# Side-chain chemistry at a minibinder interface with a bS18 acetyltransferase

A surface that sets aromatic rings beside charged groups poses a chemical problem: a binder must cover the rings while accommodating neighbors that prefer water or a polar partner. The target here is [Ribosomal protein bS18]-alanine N-acetyltransferase from a Deltaproteobacteria bacterium, and the 63-residue minibinder meets it with two helices. All structures and effects described are computational predictions, not measurements.

Target sequence: MRREDLLGVLDIERRSFAQPWSRAFFEKELATPFARLVVAVEEGRSGPAVVGYTCRWRVTDEVHVLNVAVHPERRGRGFGRLLLEGIVGEARSSRARVVYLEVRAGNVVARRLYRSLGFRELGIRRGYYGPGQDAIVMELRLGYW

Starting binder: MYDFESREDLEFYQDLRAFIEYAREALRQGGLNEGDRAFLRIQLNRAERLLAEAERRFRAPER

Predicted complex (target, then binder):
């Protein structure tokens, strides 16, 4: 991911969340050795545009997905699935054994998407996103390498 | 190949400790916007859990 892509990531953040992450936060993630920030780009009317991004950590032989975001105006077009398939493909090619993610318990759409990709629900982390804001932990096993 | 995996594990845990130190200090000092602070707490909790799991492995009894 390049510095120019970061502007597109910040635009998605501002449009998607009441409490968006700062530029400084994304720059720290880029500098973190085990973190990987990847964008999806689509050719737009004014040139290429970032339509989504992912943030994940490589934890020895595991991949932990921290965030998957799609530009609000590009949702419903399969970009979320594309981003997840990219994560899984990279994890397989780098011989990771498992991919983990957390998702808000009430996000039925995302949970259904992840299940369709082979993720299974393992359990609940209560209060993960704040008081009364639970996460469902999901796992995709990739096999033994 | 095991040696490469062990060496990479060591480097990861060294980097993880550095991240934990950074995150603790950033949260202590304040000045983060709400979004950054909320997510950094989540990252810190994950990092601390991962390090604790590794330390239990290193400290597991051996005969």
């Amino acid at each position: 991911m390049r510095r120019e892509d970061l502007l597109g990531v910040l635009d998605i953040e501002r449009r998607s969340f009441a409490q968006p992450w700062s530029r400084a936060f994304f720059e720290k993630e880029l500098a973190t050795p085990f973190a990987r920030l990847v964008v999806a780009v689509e050719e737009g009317r004014s040139g290429p545009a970032v339509v989504g991004y992912t943030c994940r950590w490589r934890v020895t032989d595991e991949v932990h997905v921290l965030n998957v975001a799609v530009h609000p105006e590009r949702r419903g077009r399969g970009f979320g699935r594309l981003l997840l398939e990219g994560i899984v493909g990279e994890a397989r090619s780098s011989r990771a054994r498992v991919v983990y993610l957390e998702v808000r318990a009430g996000n039925v759409v995302a949970r259904r998407l992840y299940r369709s990709l082979g993720f299974r629900e393992l359990g609940i982390r209560r209060g993960y996103y704040g008081p009364g804001q639970d996460a469902i932990v999901m796992e995709l096993r990739l096999g033994y390498w | 190949m095991y040696d490469f995996e062990s060496r990479e594990d060591l480097e990861f845990y060294q980097d993880l400790r550095a991240f934990i130190e950074y995150a603790r200090e950033a949260l202590r000092q304040g000045g983060l916007n709400e979004g950054d602070r909320a997510f950094l707490r989540i990252q810190l909790n994950r990092a601390e859990r991962l390090l604790a799991e590794a330390e239990r492995r290193f400290r597991a009894p051996e005969r």

Each round mutates the template, meaning the best binder so far, and is compared with it. Mutated positions always belong to the binder.

## The tyrosine loop and the flanks of the site

Round 1 makes I42H in helix 2, where Ile42 packs against target Tyr128 and Tyr129. Computationally, the variant binds less favorably than the template and is dropped. It cannot be placed reliably on the target. Histidine may fit these rings poorly, but no dependable contacts are available to test that idea.

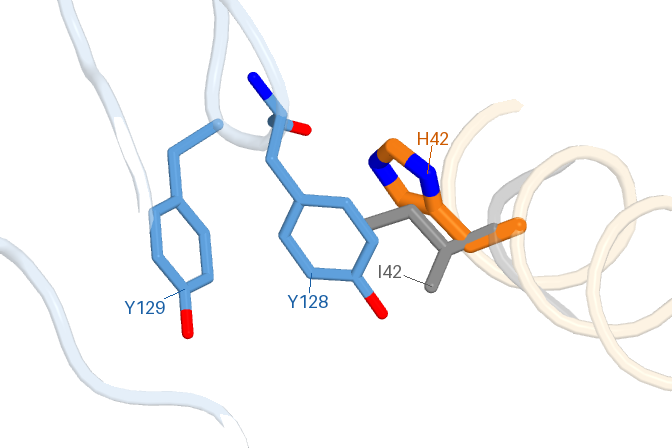
I42H is shown with target Tyr128 and Tyr129, the old side chain in gray, the new one in orange and target residues in blue. Dashes in these pictures mark polar contacts in a single prediction; the text goes by what most predictions agree on, which may be fewer bonds.

Round 2 makes F12T in helix 1, replacing a ring that lies against target Phe34, Val59 and Thr60. Predicted affinity is preserved, and the template stays. Thr12 retains only Val59, while binder Arg57 gains a salt bridge to target Asp61. The large ring appears dispensable.

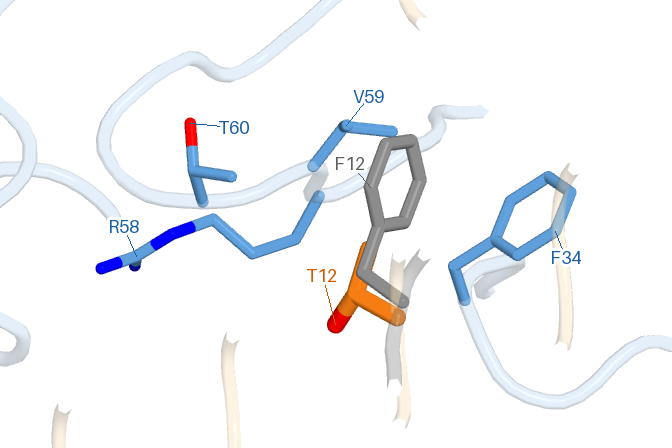
Position 12 is shown for F12T, with target Phe34, Arg58, Val59 and Thr60.

In round 3, F39N replaces a helix 2 ring that touches target Trp21, Phe25 and Leu66. The complex is expected to be as stable as before, so the mutation is not adopted. Asn39 keeps Trp21 and Phe25, loses Leu66 and hydrogen-bonds to the backbone of target Gln19. That bond may offset the lost packing.

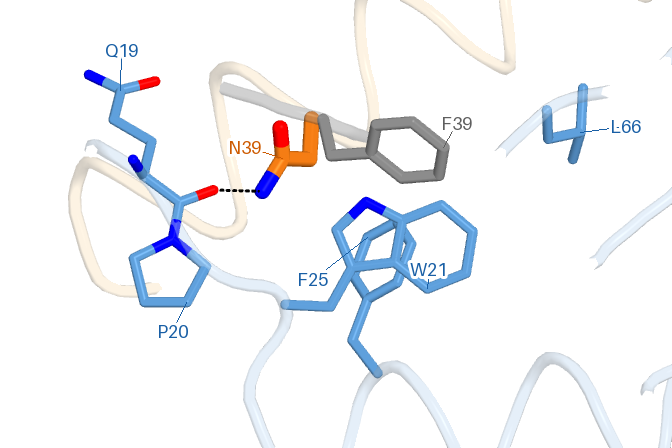
F39N appears among target Gln19, Pro20, Trp21, Phe25 and Leu66.

Round 4 combines D9S+F19P+I42K. Asp9 touches target Thr60, Phe19 rests on target Phe34 and Trp57, and Ile42 meets the two tyrosines. On the modelled evidence, the set is a large loss for binding and is discarded. No trustworthy pose emerges. Proline removes a ring and interrupts the hydrogen bonding of helix 1, making it a plausible cause, although the mutations are not separated.

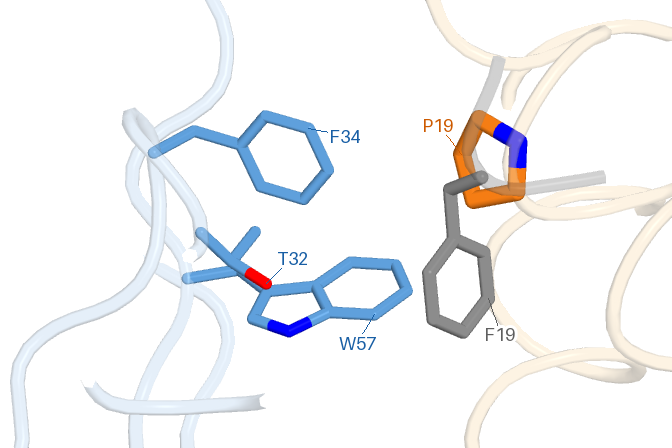
F19P is drawn with target Thr32, Phe34 and Trp57.

Round 5 tests A38V at a helix 2 position with no persistent target contact. With valine introduced, the predicted complex is no different, and the template is unchanged. Val38 reaches target Tyr129, but this peripheral contact apparently adds little.

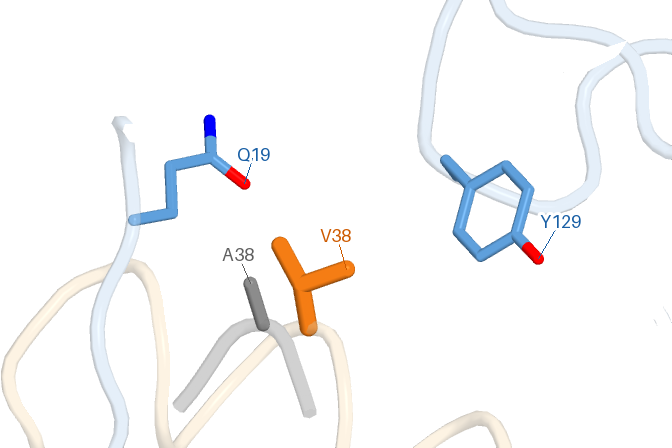
A38V is shown beside target Gln19 and Tyr129.

## The sheet face and its borders

Round 6 makes D9E+E34Q+L50M. Asp9 touches target Thr60, binder Glu34 touches target Gln19, and Leu50 packs on target Trp57 and Val59. The variant is computed to bind less favorably and is set aside. Its placement is uncertain, so contacts cannot explain why these conservative changes do harm together.

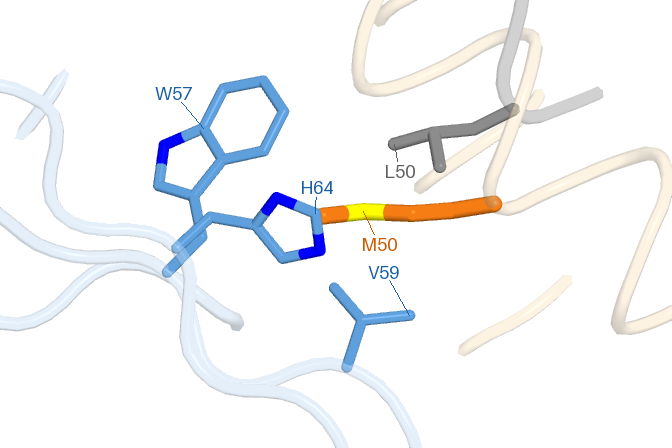
L50M is shown with target Trp57, Val59 and His64.

Round 7 combines S6T+F39N+R46L. Ser6 lies in a loop without steady target contact, and Phe39 touches target Trp21, Phe25 and Leu66. Arg46 packs on target Trp57 and Leu66, hydrogen-bonds to His64 and Tyr128, and forms a salt bridge with Glu102. Predicted affinity climbs, and this variant becomes the template.

Thr6 makes no steady contact, and Asn39 repeats its bond to the target Gln19 backbone. Leu46 packs on target Trp57 and His64, binder Leu50 also reaches His64, and binder Arg49 takes over the Glu102 salt bridge. A compact hydrocarbon may suit this face because it is cheaper to bury than arginine. F39N alone was neutral, which points toward R46L, but neither R46L nor S6T is isolated.

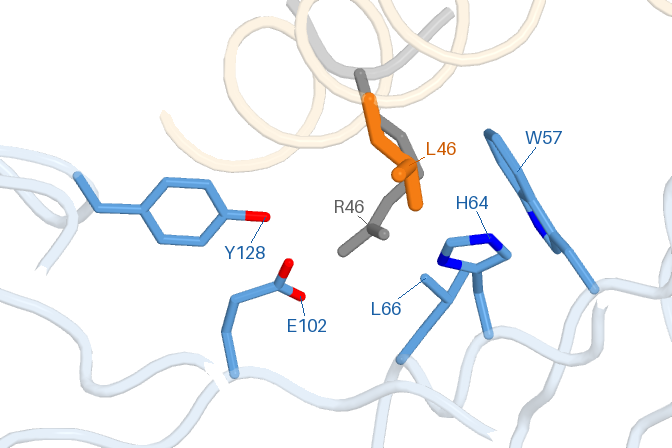
R46L is drawn among target Trp57, His64, Leu66, Glu102 and Tyr128.

Round 8 makes F12P+G35L+E53D. Phe12 contacts target Phe34, Val59 and Thr60, Gly35 grazes target Gln19, and Glu53 lies near the similarly charged target Glu62. The complex is expected to be equally stable, and the template stands. Pro12 has no steady contact, Leu35 packs on target Gln19 and Pro20, and Asp53 remains near Glu62. Gains and losses may cancel, or each may be small.

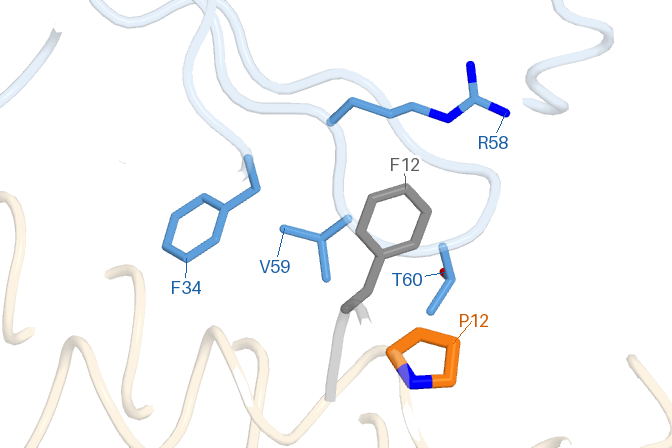
F12P appears with target Phe34, Arg58, Val59 and Thr60.

## Around target Phe34 and Trp57

Round 9 tests F19R, removing the helix 1 ring that packs on target Phe34 and Trp57. The mutation is a predicted loss for binding and is not kept. Arg19 touches target Lys28 and Phe34, forms a salt bridge with Glu29 and hydrogen-bonds to Thr32, but leaves Trp57. Exposed polar bonds compete with water and probably cannot replace the aromatic packing.

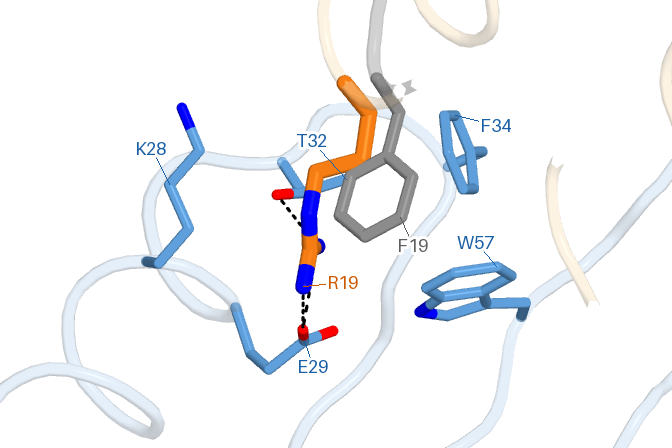
F19R is shown with target Lys28, Glu29, Thr32, Phe34 and Trp57.

Round 10 makes A47E in helix 2, where the alanine methyl group touches target Trp57. With glutamate introduced, the modelled complex is much weaker, and the template is retained. No reliable binding mode is found. A longer, charged side chain probably lacks both room and solvation against the indole.

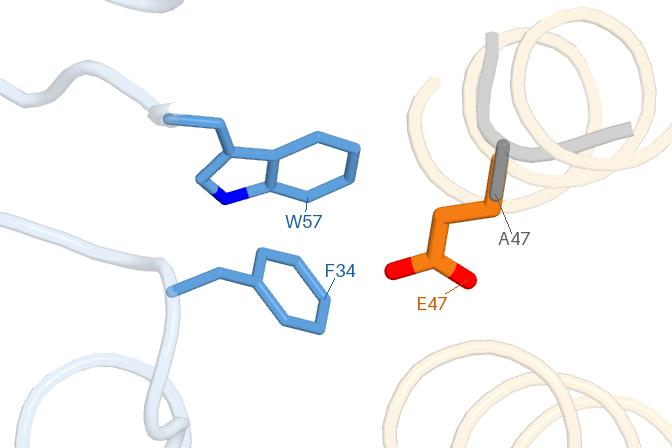
A47E is drawn beside target Phe34 and Trp57.

Round 11 returns to F12T on the current template, where Phe12 still touches target Phe34, Val59 and Thr60. Computationally, the variant binds more favorably, and it becomes the template. Thr12 again touches only Val59, so the contacts do not explain the difference from round 2. The effect may depend on the mutations adopted in between.

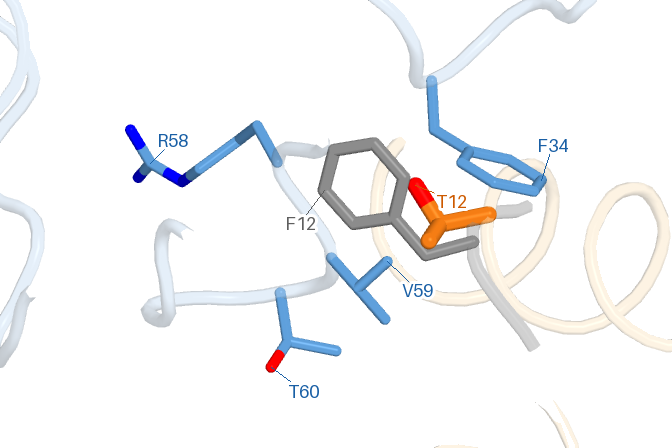
F12T is shown in this background with target Phe34, Arg58, Val59 and Thr60.

Round 12 combines L40F+I42V+A47P in helix 2. Leu40 only brushes target Phe25, Ile42 packs on target Tyr128, and Ala47 meets target Trp57. Predicted affinity falls steeply, and the set is rejected. Phe40 packs on Phe25, Val42 touches both target tyrosines and Pro47 still meets Trp57, while binder Arg57 loses its salt bridge to target Asp61. Proline may strain the helix despite the local packing, though its share of the loss is unresolved.

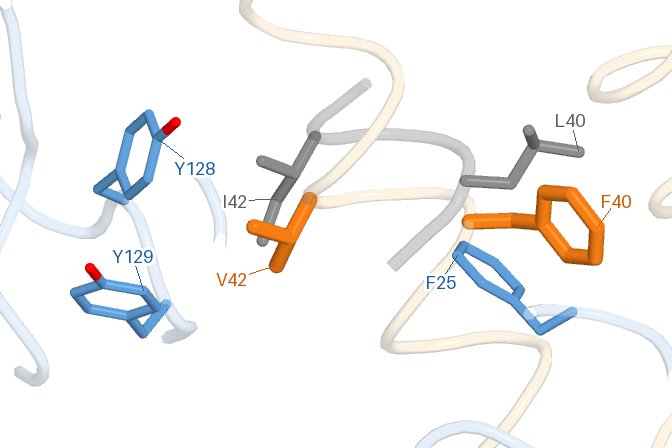
I42V and L40F appear with target Phe25, Tyr128 and Tyr129.

Round 13 makes D15N, where the helix 1 aspartate lies against target Pro33 and Phe34. The complex is expected to be as stable as before, and Asp15 stays. Asn15 keeps both contacts, suggesting that shape matters more than charge here.

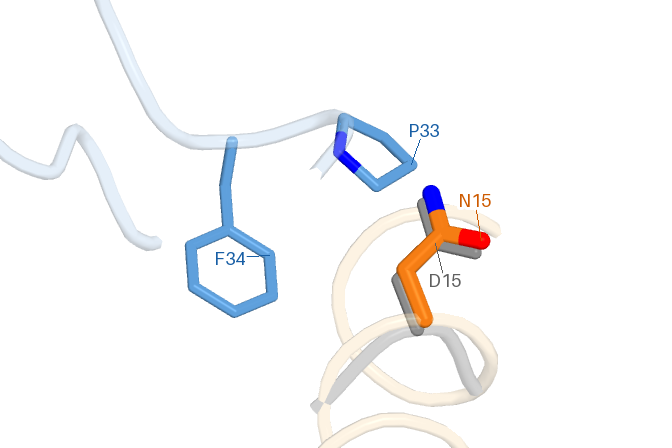
D15N is shown against target Pro33 and Phe34.

Round 14 makes L16G+L40K+Q43M. Leu16 packs on target Phe34, Leu40 skims target Phe25, and Gln43 touches target Phe25 and Trp57 while hydrogen-bonding to Glu29. The combination is a large predicted loss for binding and is abandoned. The binder has no well-defined position. Glycine removes packing and favors helix less, lysine adds charge near a ring, and methionine cannot reproduce the amide's bond. Any of these could contribute.

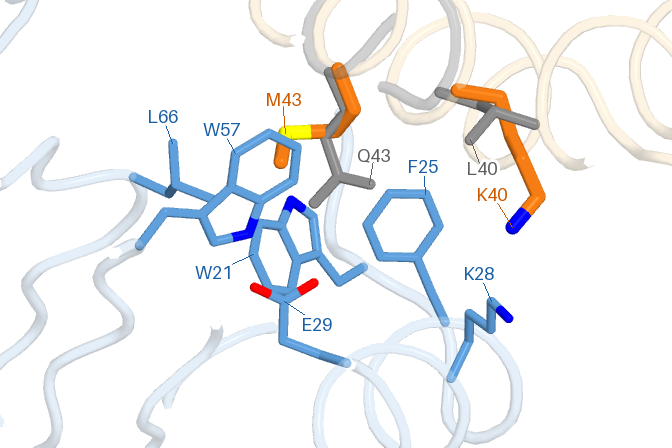
Q43M and L40K, with the variant laid onto the earlier design's pose, are shown among target Trp21, Phe25, Lys28, Glu29, Trp57 and Leu66.

## The edges of the helix 2 contact surface

Round 15 tests E53D alone, shortening the acid that lies near target Glu62. With this change, the predicted complex is no different, and Glu53 is kept. Asp53 remains close to Glu62, so any repulsion presumably persists.

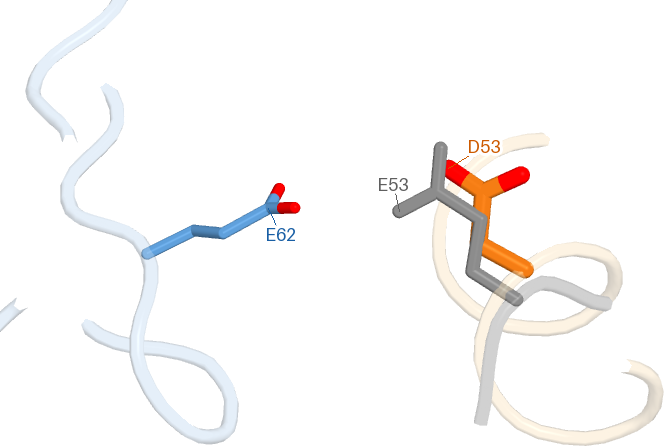
E53D is drawn beside target Glu62.

Round 16 makes I42R, where isoleucine packs on target Tyr128. The variant is computed to bind comparably, and the template does not change. Arg42 keeps the contact, perhaps because its long side chain can lie along the ring with its charge still solvated. Polarity alone is therefore an unlikely explanation for the histidine result in round 1, although the template differs.

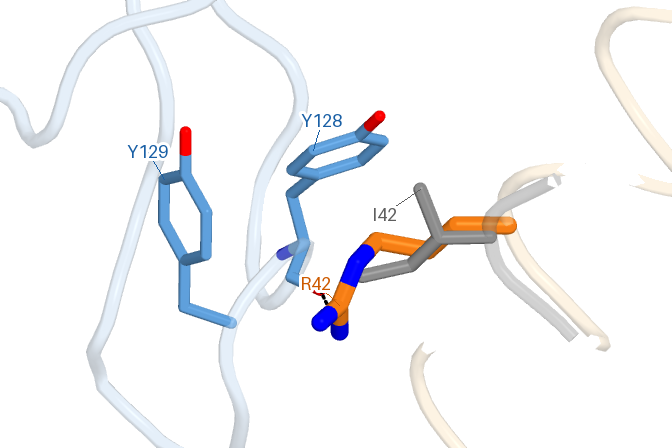
I42R is shown with target Tyr128 and Tyr129.

Round 17 makes A54M, at a helix 2 position with no lasting target contact. Predicted affinity rises, and the mutation is adopted. Met54 packs on target Val59 and Thr60. Its long, flexible, nonpolar side chain probably covers surface that alanine cannot reach.

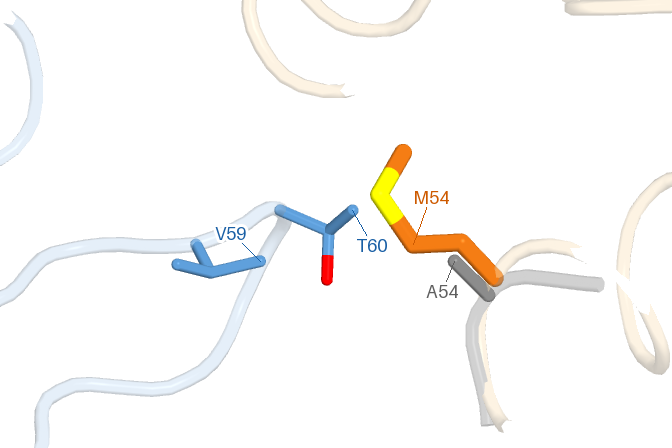
A54M appears against target Val59 and Thr60.

## What the target asks of a binder

The best design carries S6T+F12T+F39N+R46L+A54M. It is predicted to bind far better than the starting binder, with a confidently modelled interface.

Final binder: MYDFETREDLETYQDLRAFIEYAREALRQGGLNEGDRANLRIQLNLAERLLAEMERRFRAPER

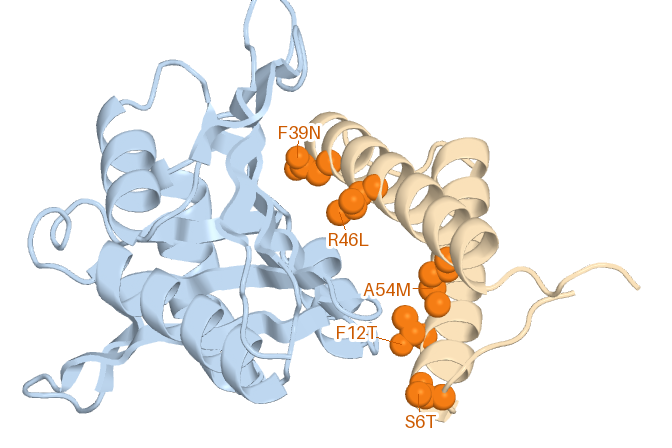
The whole final complex is shown with the target in pale blue, the binder in pale orange and side chains that differ from the start as orange spheres.

The predictions favor nonpolar coverage of target Phe34, Trp57, Val59 and His64. The binder supplies this through an aromatic ring at position 19, a small side chain at 47, leucines at 16, 46 and 50, and methionine at 54. Single mutations support the choices at 19, 47 and 54, while the leucines are tested only in combinations. At position 12, threonine does at least as well as phenylalanine.

Polar contacts border this patch in the model. Binder Asp36 hydrogen-bonds to target Ser22, Asn39 to the target Gln19 backbone and Gln43 to target Glu29, while binder Arg57 pairs with target Asp61. Position 15 accepts aspartate or asparagine, 53 takes either acid, and 42 accepts isoleucine or arginine.

The predictions disfavor charged replacements at 19 and 47, both of which face target Trp57, and histidine at 42. Proline at 19 or 47 and glycine at 16 also warrant caution, although each appears only alongside other mutations.